User: What surface does this 65-residue minibinder cover on its target, an ATP-binding protein from Streptomyces?

Target: MANRPGAAWTLESQPWSAPKAARLVDQQLAQWGAQGPGTTAELVTLLVATAVADGGRRVSLHLAEQNGAALVLALSHQPTPPPLDDTALSRLRTLGALSCGTETTIHGRTVWAVVALTPQNRPPNADRRFPKPPTANRQTGAPRRRT

Starting binder: QLDVEIRLKIGDRNFEIDLPADSETIERTMEFLARFFARDPKEAAEFVREFKREFRKFLRELRRQ

Computed backbone of the complex, before any changes:
Amino acid sequence: MANRPGAAWTLESQPWSAPKAARLVDQQLAQWGAQGPGTTAELVTLLVATAVADGGRRVSLHLAEQNGAALVLALSHQPTPPPLDDTALSRLRTLGALSCGTETTIHGRTVWAVVALTPQNRPPNADRRFPKPPTANRQTGAPRRRT
Amino acid sequence: QLDVEIRLKIGDRNFEIDLPADSETIERTMEFLARFFARDPKEAAEFVREFKREFRKFLRELRRQ
Repeated sequence: MANRPGAAWTLESQPWSAPKAARLVDQQLAQWGAQGPGTTAELVTLLVATAVADGGRRVSLHLAEQNGAALVLALSHQPTPPPLDDTALSRLRTLGALSCGTETTIHGRTVWAVVALTPQNRPPNADRRFPKPPTANRQTGAPRRRT
Repeated sequence: QLDVEIRLKIGDRNFEIDLPADSETIERTMEFLARFFARDPKEAAEFVREFKREFRKFLRELRRQ
């Protein structure tokens, strides 16, 4: 299995991080010469909003590419999250996830989705200085409890 | 389209996975998860074994119905 570049961001655990995450994912996929389904922004928004609702200190967003698909995942860093909405995974599937799921550990809950990628037929913007620096993803979110 | 829910416990890690009963999607998902969640090659191999075992259990339950 070939190694693929990945991307990771640290986001504040706040509502505005969900639409920011959607933009970050779309930009990163474009840099890789790919795009997800038309619902990708909504899917990423749901992943990050779910992580924000867990109430941890920050949200870690990860994106990986392999064999024409991408894995997008959000880690809430809340070791004792509230119960996940019963419909969360089915909503991800409806938004175009090929598969989705969760992992729960002592470090928090991860919610993730796999989406299909297609090659990008046009450059997103020829006058842009891509990639845009992701410096905002190095900021920590609002302080939360520590254990 | 038939949906499958697979639950795995690999060491101290608990996974819940929702996917269609489609062989391409299942293999692709298994490979992603083994690559990106396993902490070492032994855990990746264990993940693959446990994933396949749960899927075979699902198939057996379908045949009984």

Expert: It covers the edge and face of a β-sheet, plus part of a neighbouring helix. The binder's second strand pairs with the edge, and its first helix lies across the face. Every structure and binding outcome here is computed, and none is measured. Each mutant is compared with the parent, the best design so far.

User: Does F36→L in the binder make the association less stable?

Expert: Yes, far less stable in the prediction. F36, in the first helix, rests on target A64 and L71, while the mutant has no reliable pose. Leucine is also nonpolar, but may be too small for this patch.

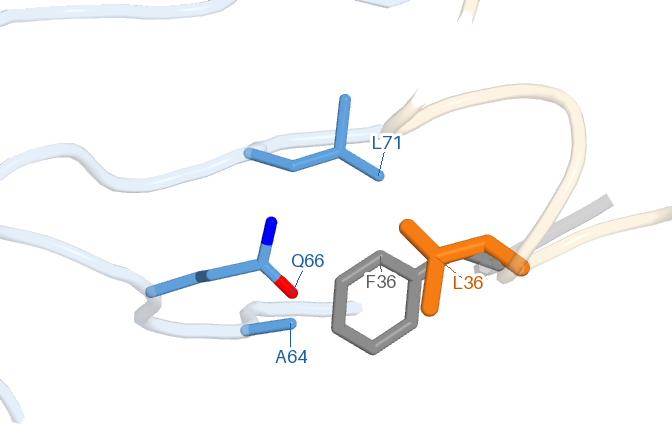
F36→L overlaid on the parent's pose near target A64 and L71, with the old side chain gray, the new orange and target residues blue. Here and below, any dashes link polar atoms that lie close in one sampled model; the discussion ignores those that don't recur across predictions.

User: Would T29→S make binding worse or better?

Expert: Worse, as modelled. This helix threonine hydrogen-bonds to target S99 and packs against S99 and W112, whereas serine only grazes S99. Threonine's methyl probably helps seat its hydroxyl.

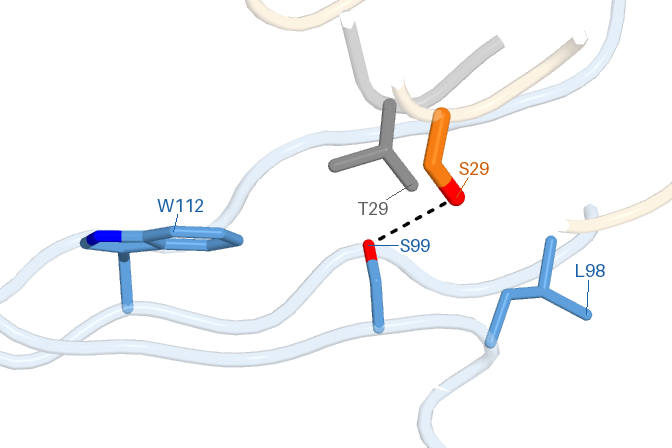
T29→S near target S99 and W112.

User: Would F15→H with F37→Y compromise the binder's hold?

Expert: Yes, severely, by prediction. Strand residue F15 lies against target E103, and helix residue F37 against L73, E103, T110 and W112. No dependable pose emerges. Both mutations add polarity, and either could be responsible.

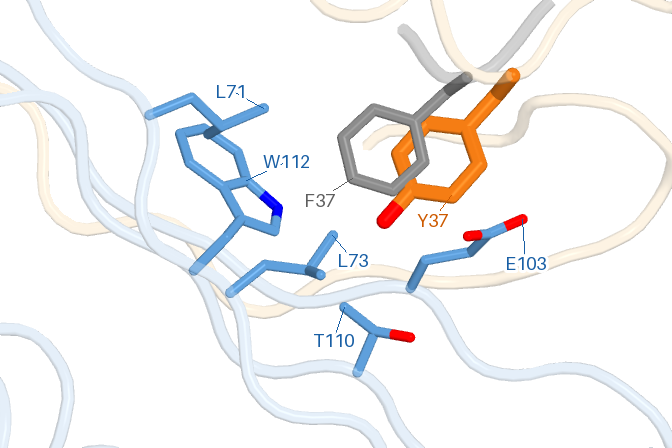
F37→Y overlaid on the parent's pose near target L73, T110 and W112.

User: What happens to affinity with F15→N?

Expert: Predicted affinity falls sharply. The ring that lies along target E103 is gone, and the binder finds no convincing placement. A small polar amide seems a poor substitute for that nonpolar surface.

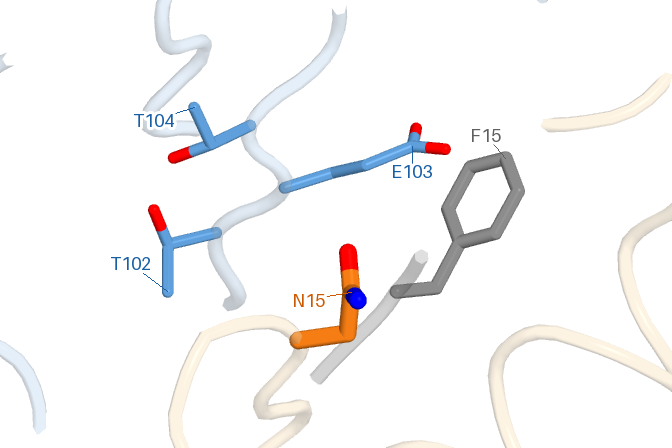
F15→N near target E103.

User: How do E31→T and F32→Y together alter the interaction?

Expert: The modelled interaction is greatly diminished. In the helix, E31 only brushes target Q66 and N67, and threonine makes no lasting contact. F32 nestles among target E65, Q66, A69, A70, L71 and V114, but tyrosine keeps just Q66 and V114. Binder T29 also loses its hydrogen bond. The added hydroxyl may fit poorly, though neither mutation is tested alone.

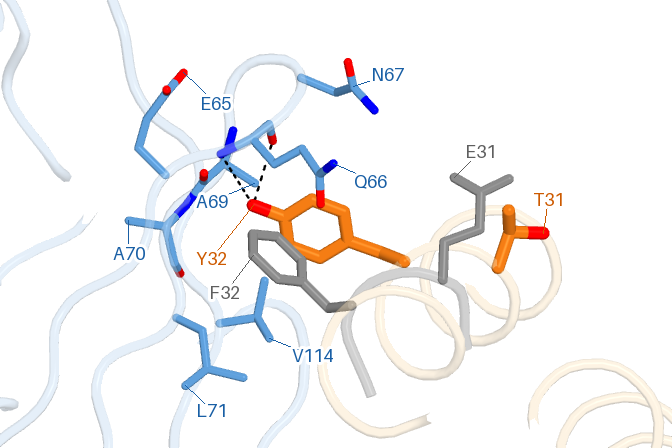
E31→T and F32→Y near target Q66, N67 and V114.

User: After E16→R, does the binder attach better?

Expert: Yes, it is predicted to attach better, and this mutant becomes the parent. Like glutamate, arginine packs on target L89 and keeps the strand's backbone hydrogen bond to T102. It also packs against T102, so its longer reach may help.

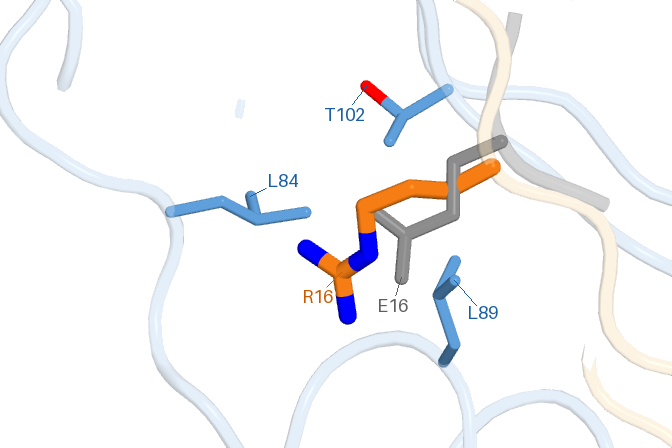
E16→R near target L89 and T102.

User: Does F36→H with R39→P destabilize the association?

Expert: Yes, the computed association is less stable. In this parent, F36 touches target H62, A64, L71 and L73, while histidine retains only L71. Binder loop position 39 has no persistent contact either way. The smaller, polar ring is the likelier cause, though proline could affect the fold.

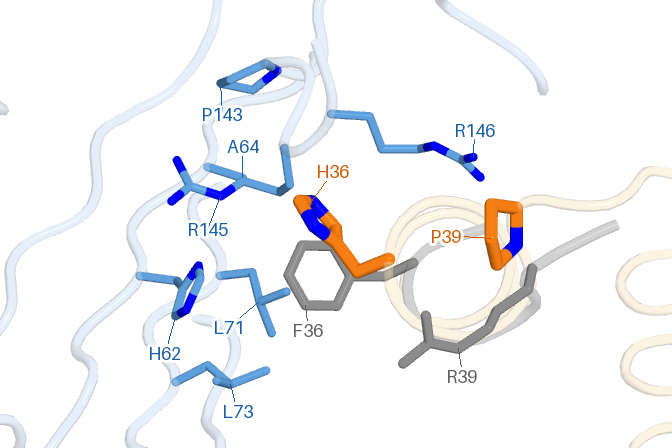
F36→H and R39→P, with target H62, A64, L71 and L73.

User: Would T25→I make binding worse or better?

Expert: Neither, in the prediction, so the parent stays. Both branched side chains rest on target L98 from the helix, and extra hydrophobicity brings no evident benefit.

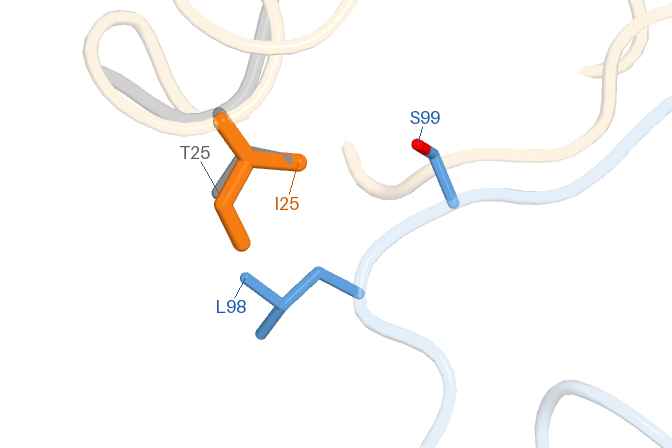
T25→I near target L98.

User: Would D18→V with P20→A compromise the hold?

Expert: Unlikely; the predicted hold tightens, making this the new parent. Valine trades aspartate's salt bridge with target R93 for packing against it, while keeping the L89 contact and backbone bond to C100. Alanine gives up proline's packing on R93 but forms a backbone hydrogen bond with target L98. Valine suits strands, and alanine has the backbone NH that proline lacks, so either may improve the pairing.

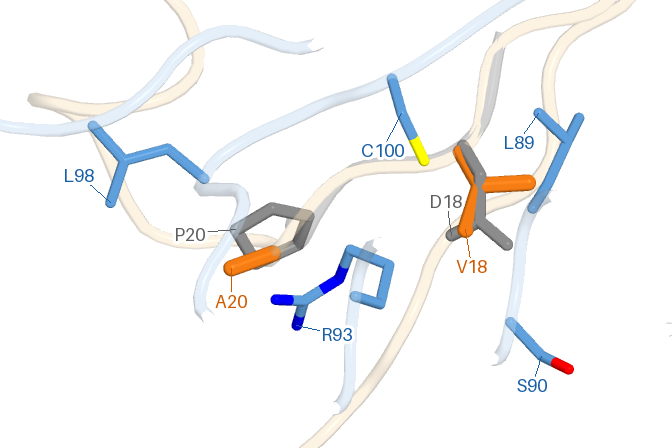
D18→V and P20→A near target L89, R93, L98 and C100.

User: What happens to affinity with R13→G and F15→W?

Expert: Computed affinity drops steeply. Strand residue R13 packs on target E103 and forms a salt bridge with it, whereas glycine hardly reaches it. Tryptophan keeps E103 and adds target W112, yet that does not compensate. The lost bridge, glycine's flexibility or the bulkier ring could each contribute.

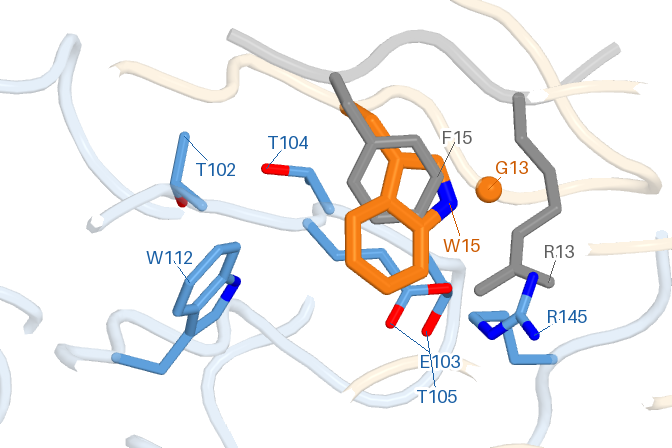
R13→G and F15→W near target E103 and W112.

User: How does R28→I alter the interaction?

Expert: The predicted interaction is essentially unaltered, and the parent stays. Isoleucine preserves this helix position's packing on target A69 but loses the hydrogen bond to the N67 backbone, which therefore seems dispensable.

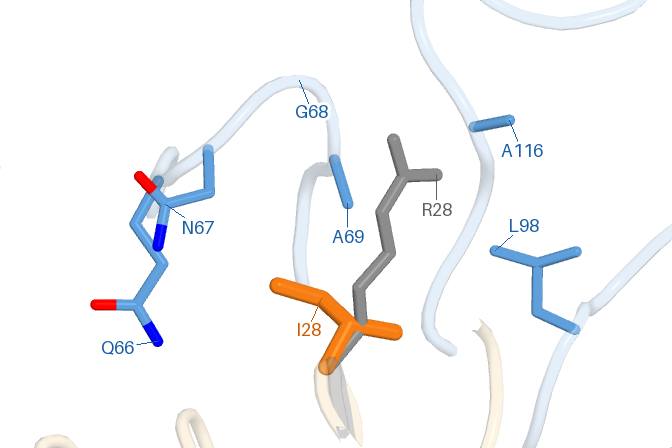
R28→I near target N67 and A69.

User: With F15→K, does the binder attach better?

Expert: No, it is expected to attach far less well. Lysine packs on target E103 and adds a salt bridge, but the pose shifts and binder R13 stops packing there. Pairing charges apparently cannot replace the phenyl ring.

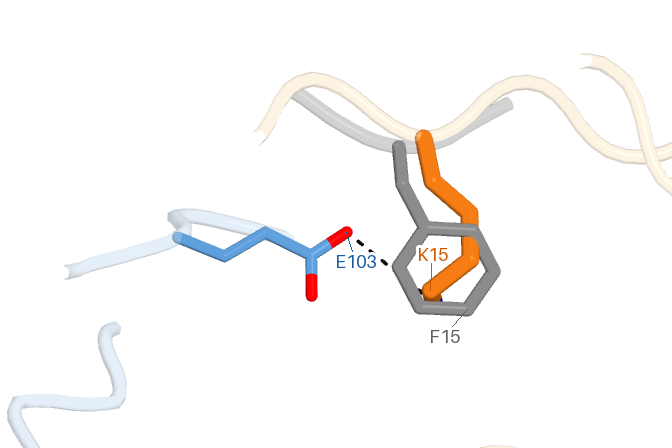
F15→K near target E103, with the parent laid onto the mutant's pose.

User: Does L33→Y make the association less stable?

Expert: Yes, less stable as modelled. This helix leucine just skims target W112. Tyrosine packs on L71, W112 and V114 and hydrogen-bonds to S99 and W112, but binder T29 loses its bond to S99, and R28 its bond to N67. The larger ring may disturb how the helix sits.

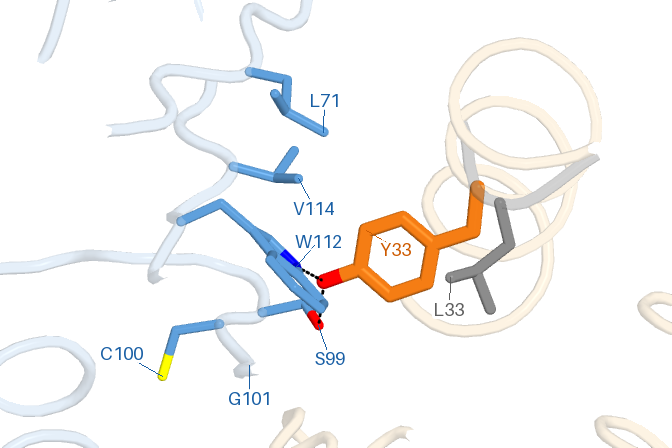
L33→Y near target L71, S99, W112 and V114.

User: Would V18→L with F37→Y make binding worse or better?

Expert: Worse, by prediction. Leucine keeps valine's contacts and adds target S90. Tyrosine exchanges F37's packing on target L71, L73 and W112 for a hydrogen bond to T110. Losing that nonpolar cluster is the more plausible cause, though it is not isolated.

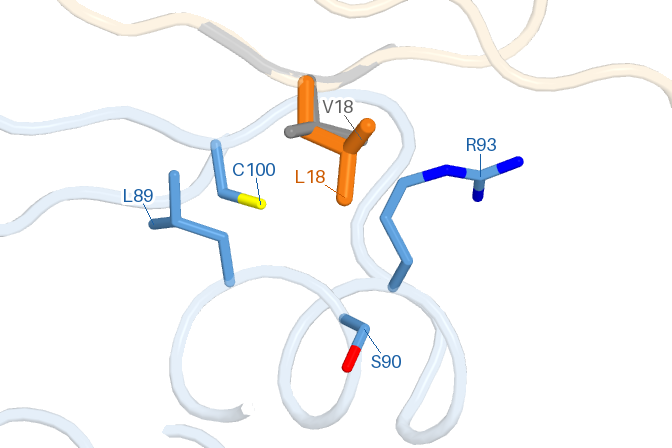
V18→L near target L89, S90 and R93.

User: Would R13→A with F32→W compromise the hold?

Expert: Yes, the predicted hold weakens. Alanine still touches target E103 but cannot form the salt bridge. Tryptophan keeps most of F32's contacts, swapping target A69 for E65, while binder E31 loses a hydrogen bond to N67 and F37 leaves L71. Lost charge or crowding could explain it.

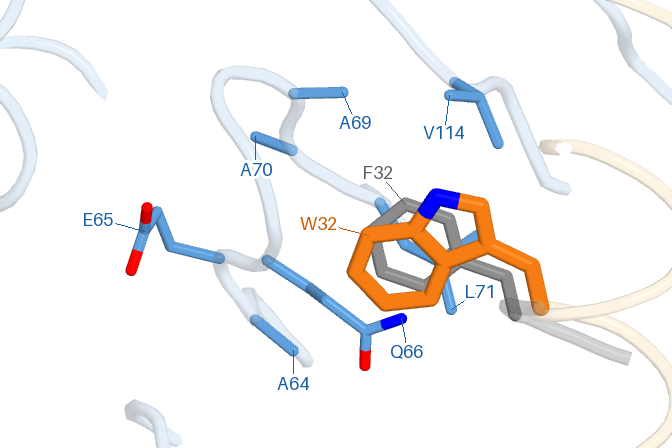
F32→W near target E65, A69 and L71.

User: What happens to affinity with R28→S and E50→V?

Expert: Predicted affinity holds steady, and the parent is kept. Serine loses the bond to target N67 and only brushes A69 and V114, again suggesting that binder position 28 is tolerant. Position 50, in the second helix, makes no lasting target contact before or after.

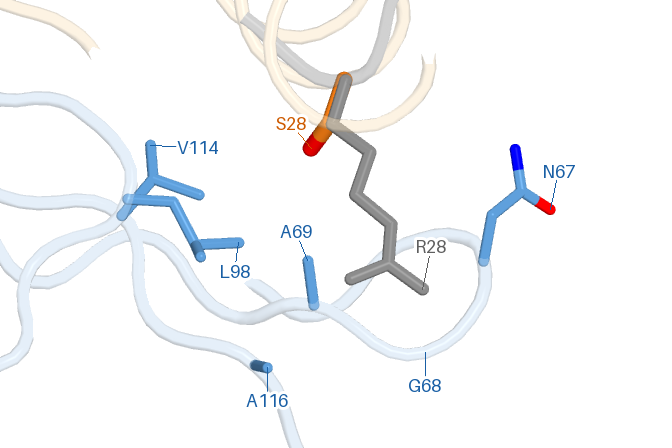
R28→S near target N67, A69 and V114.

User: How do Q1→E and A20→W alter the interaction?

Expert: The computed interaction is much diminished. At the binder's N-terminus, Q1 scarcely meets target R93; glutamate forms a salt bridge with it, while binder D3 loses its own. Tryptophan packs on target L89, R93 and C100, and the strand slips: position 20 bonds to C100 instead of L98, and V18 to T102. Binder R13 loses E103. The bulky ring may drive this shift, though the mutations are not separated.

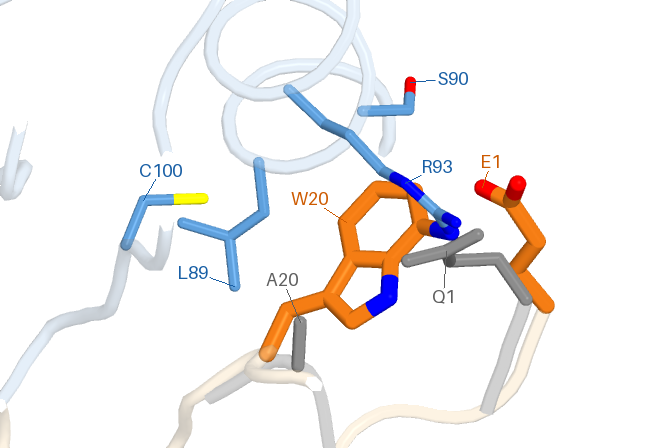
Q1→E and A20→W near target L89, R93 and C100, with the parent laid onto the mutant's pose.

User: Which design is best overall?

Expert: The one carrying E16→R, D18→V and P20→A, which has a confidently modelled interface and is predicted to bind far better than the start.

Final binder: QLDVEIRLKIGDRNFRIVLAADSETIERTMEFLARFFARDPKEAAEFVREFKREFRKFLRELRRQ

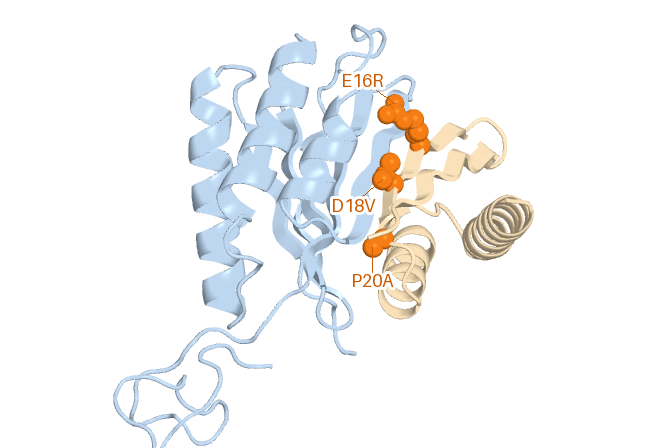
The final complex, with the target pale blue, the binder pale orange and the changed side chains as orange spheres.

User: What does this target want from a binder?

Expert: The predictions favor a strand held in register, with binder R16, V18 and A20 making backbone bonds to target T102, C100 and L98. That stretch does best with a long side chain at 16, a branched nonpolar one at 18 and a small one at 20. Binder F15 and R13 meet target E103 with a ring and a positive charge.

On the helix, they favor phenylalanines at 32, 36 and 37 over the nonpolar face around target L71, and threonine at 29 bonding to S99. Binder positions 25 and 28 tolerate the changes tried.

They disfavor polar replacements for the interface phenylalanines, a smaller residue at 36 and tyrosine at 33. Mutants that remove R13 or introduce tryptophan also fare worse, though always with a second mutation present. An added contact or salt bridge seems worth little when it displaces the existing fit.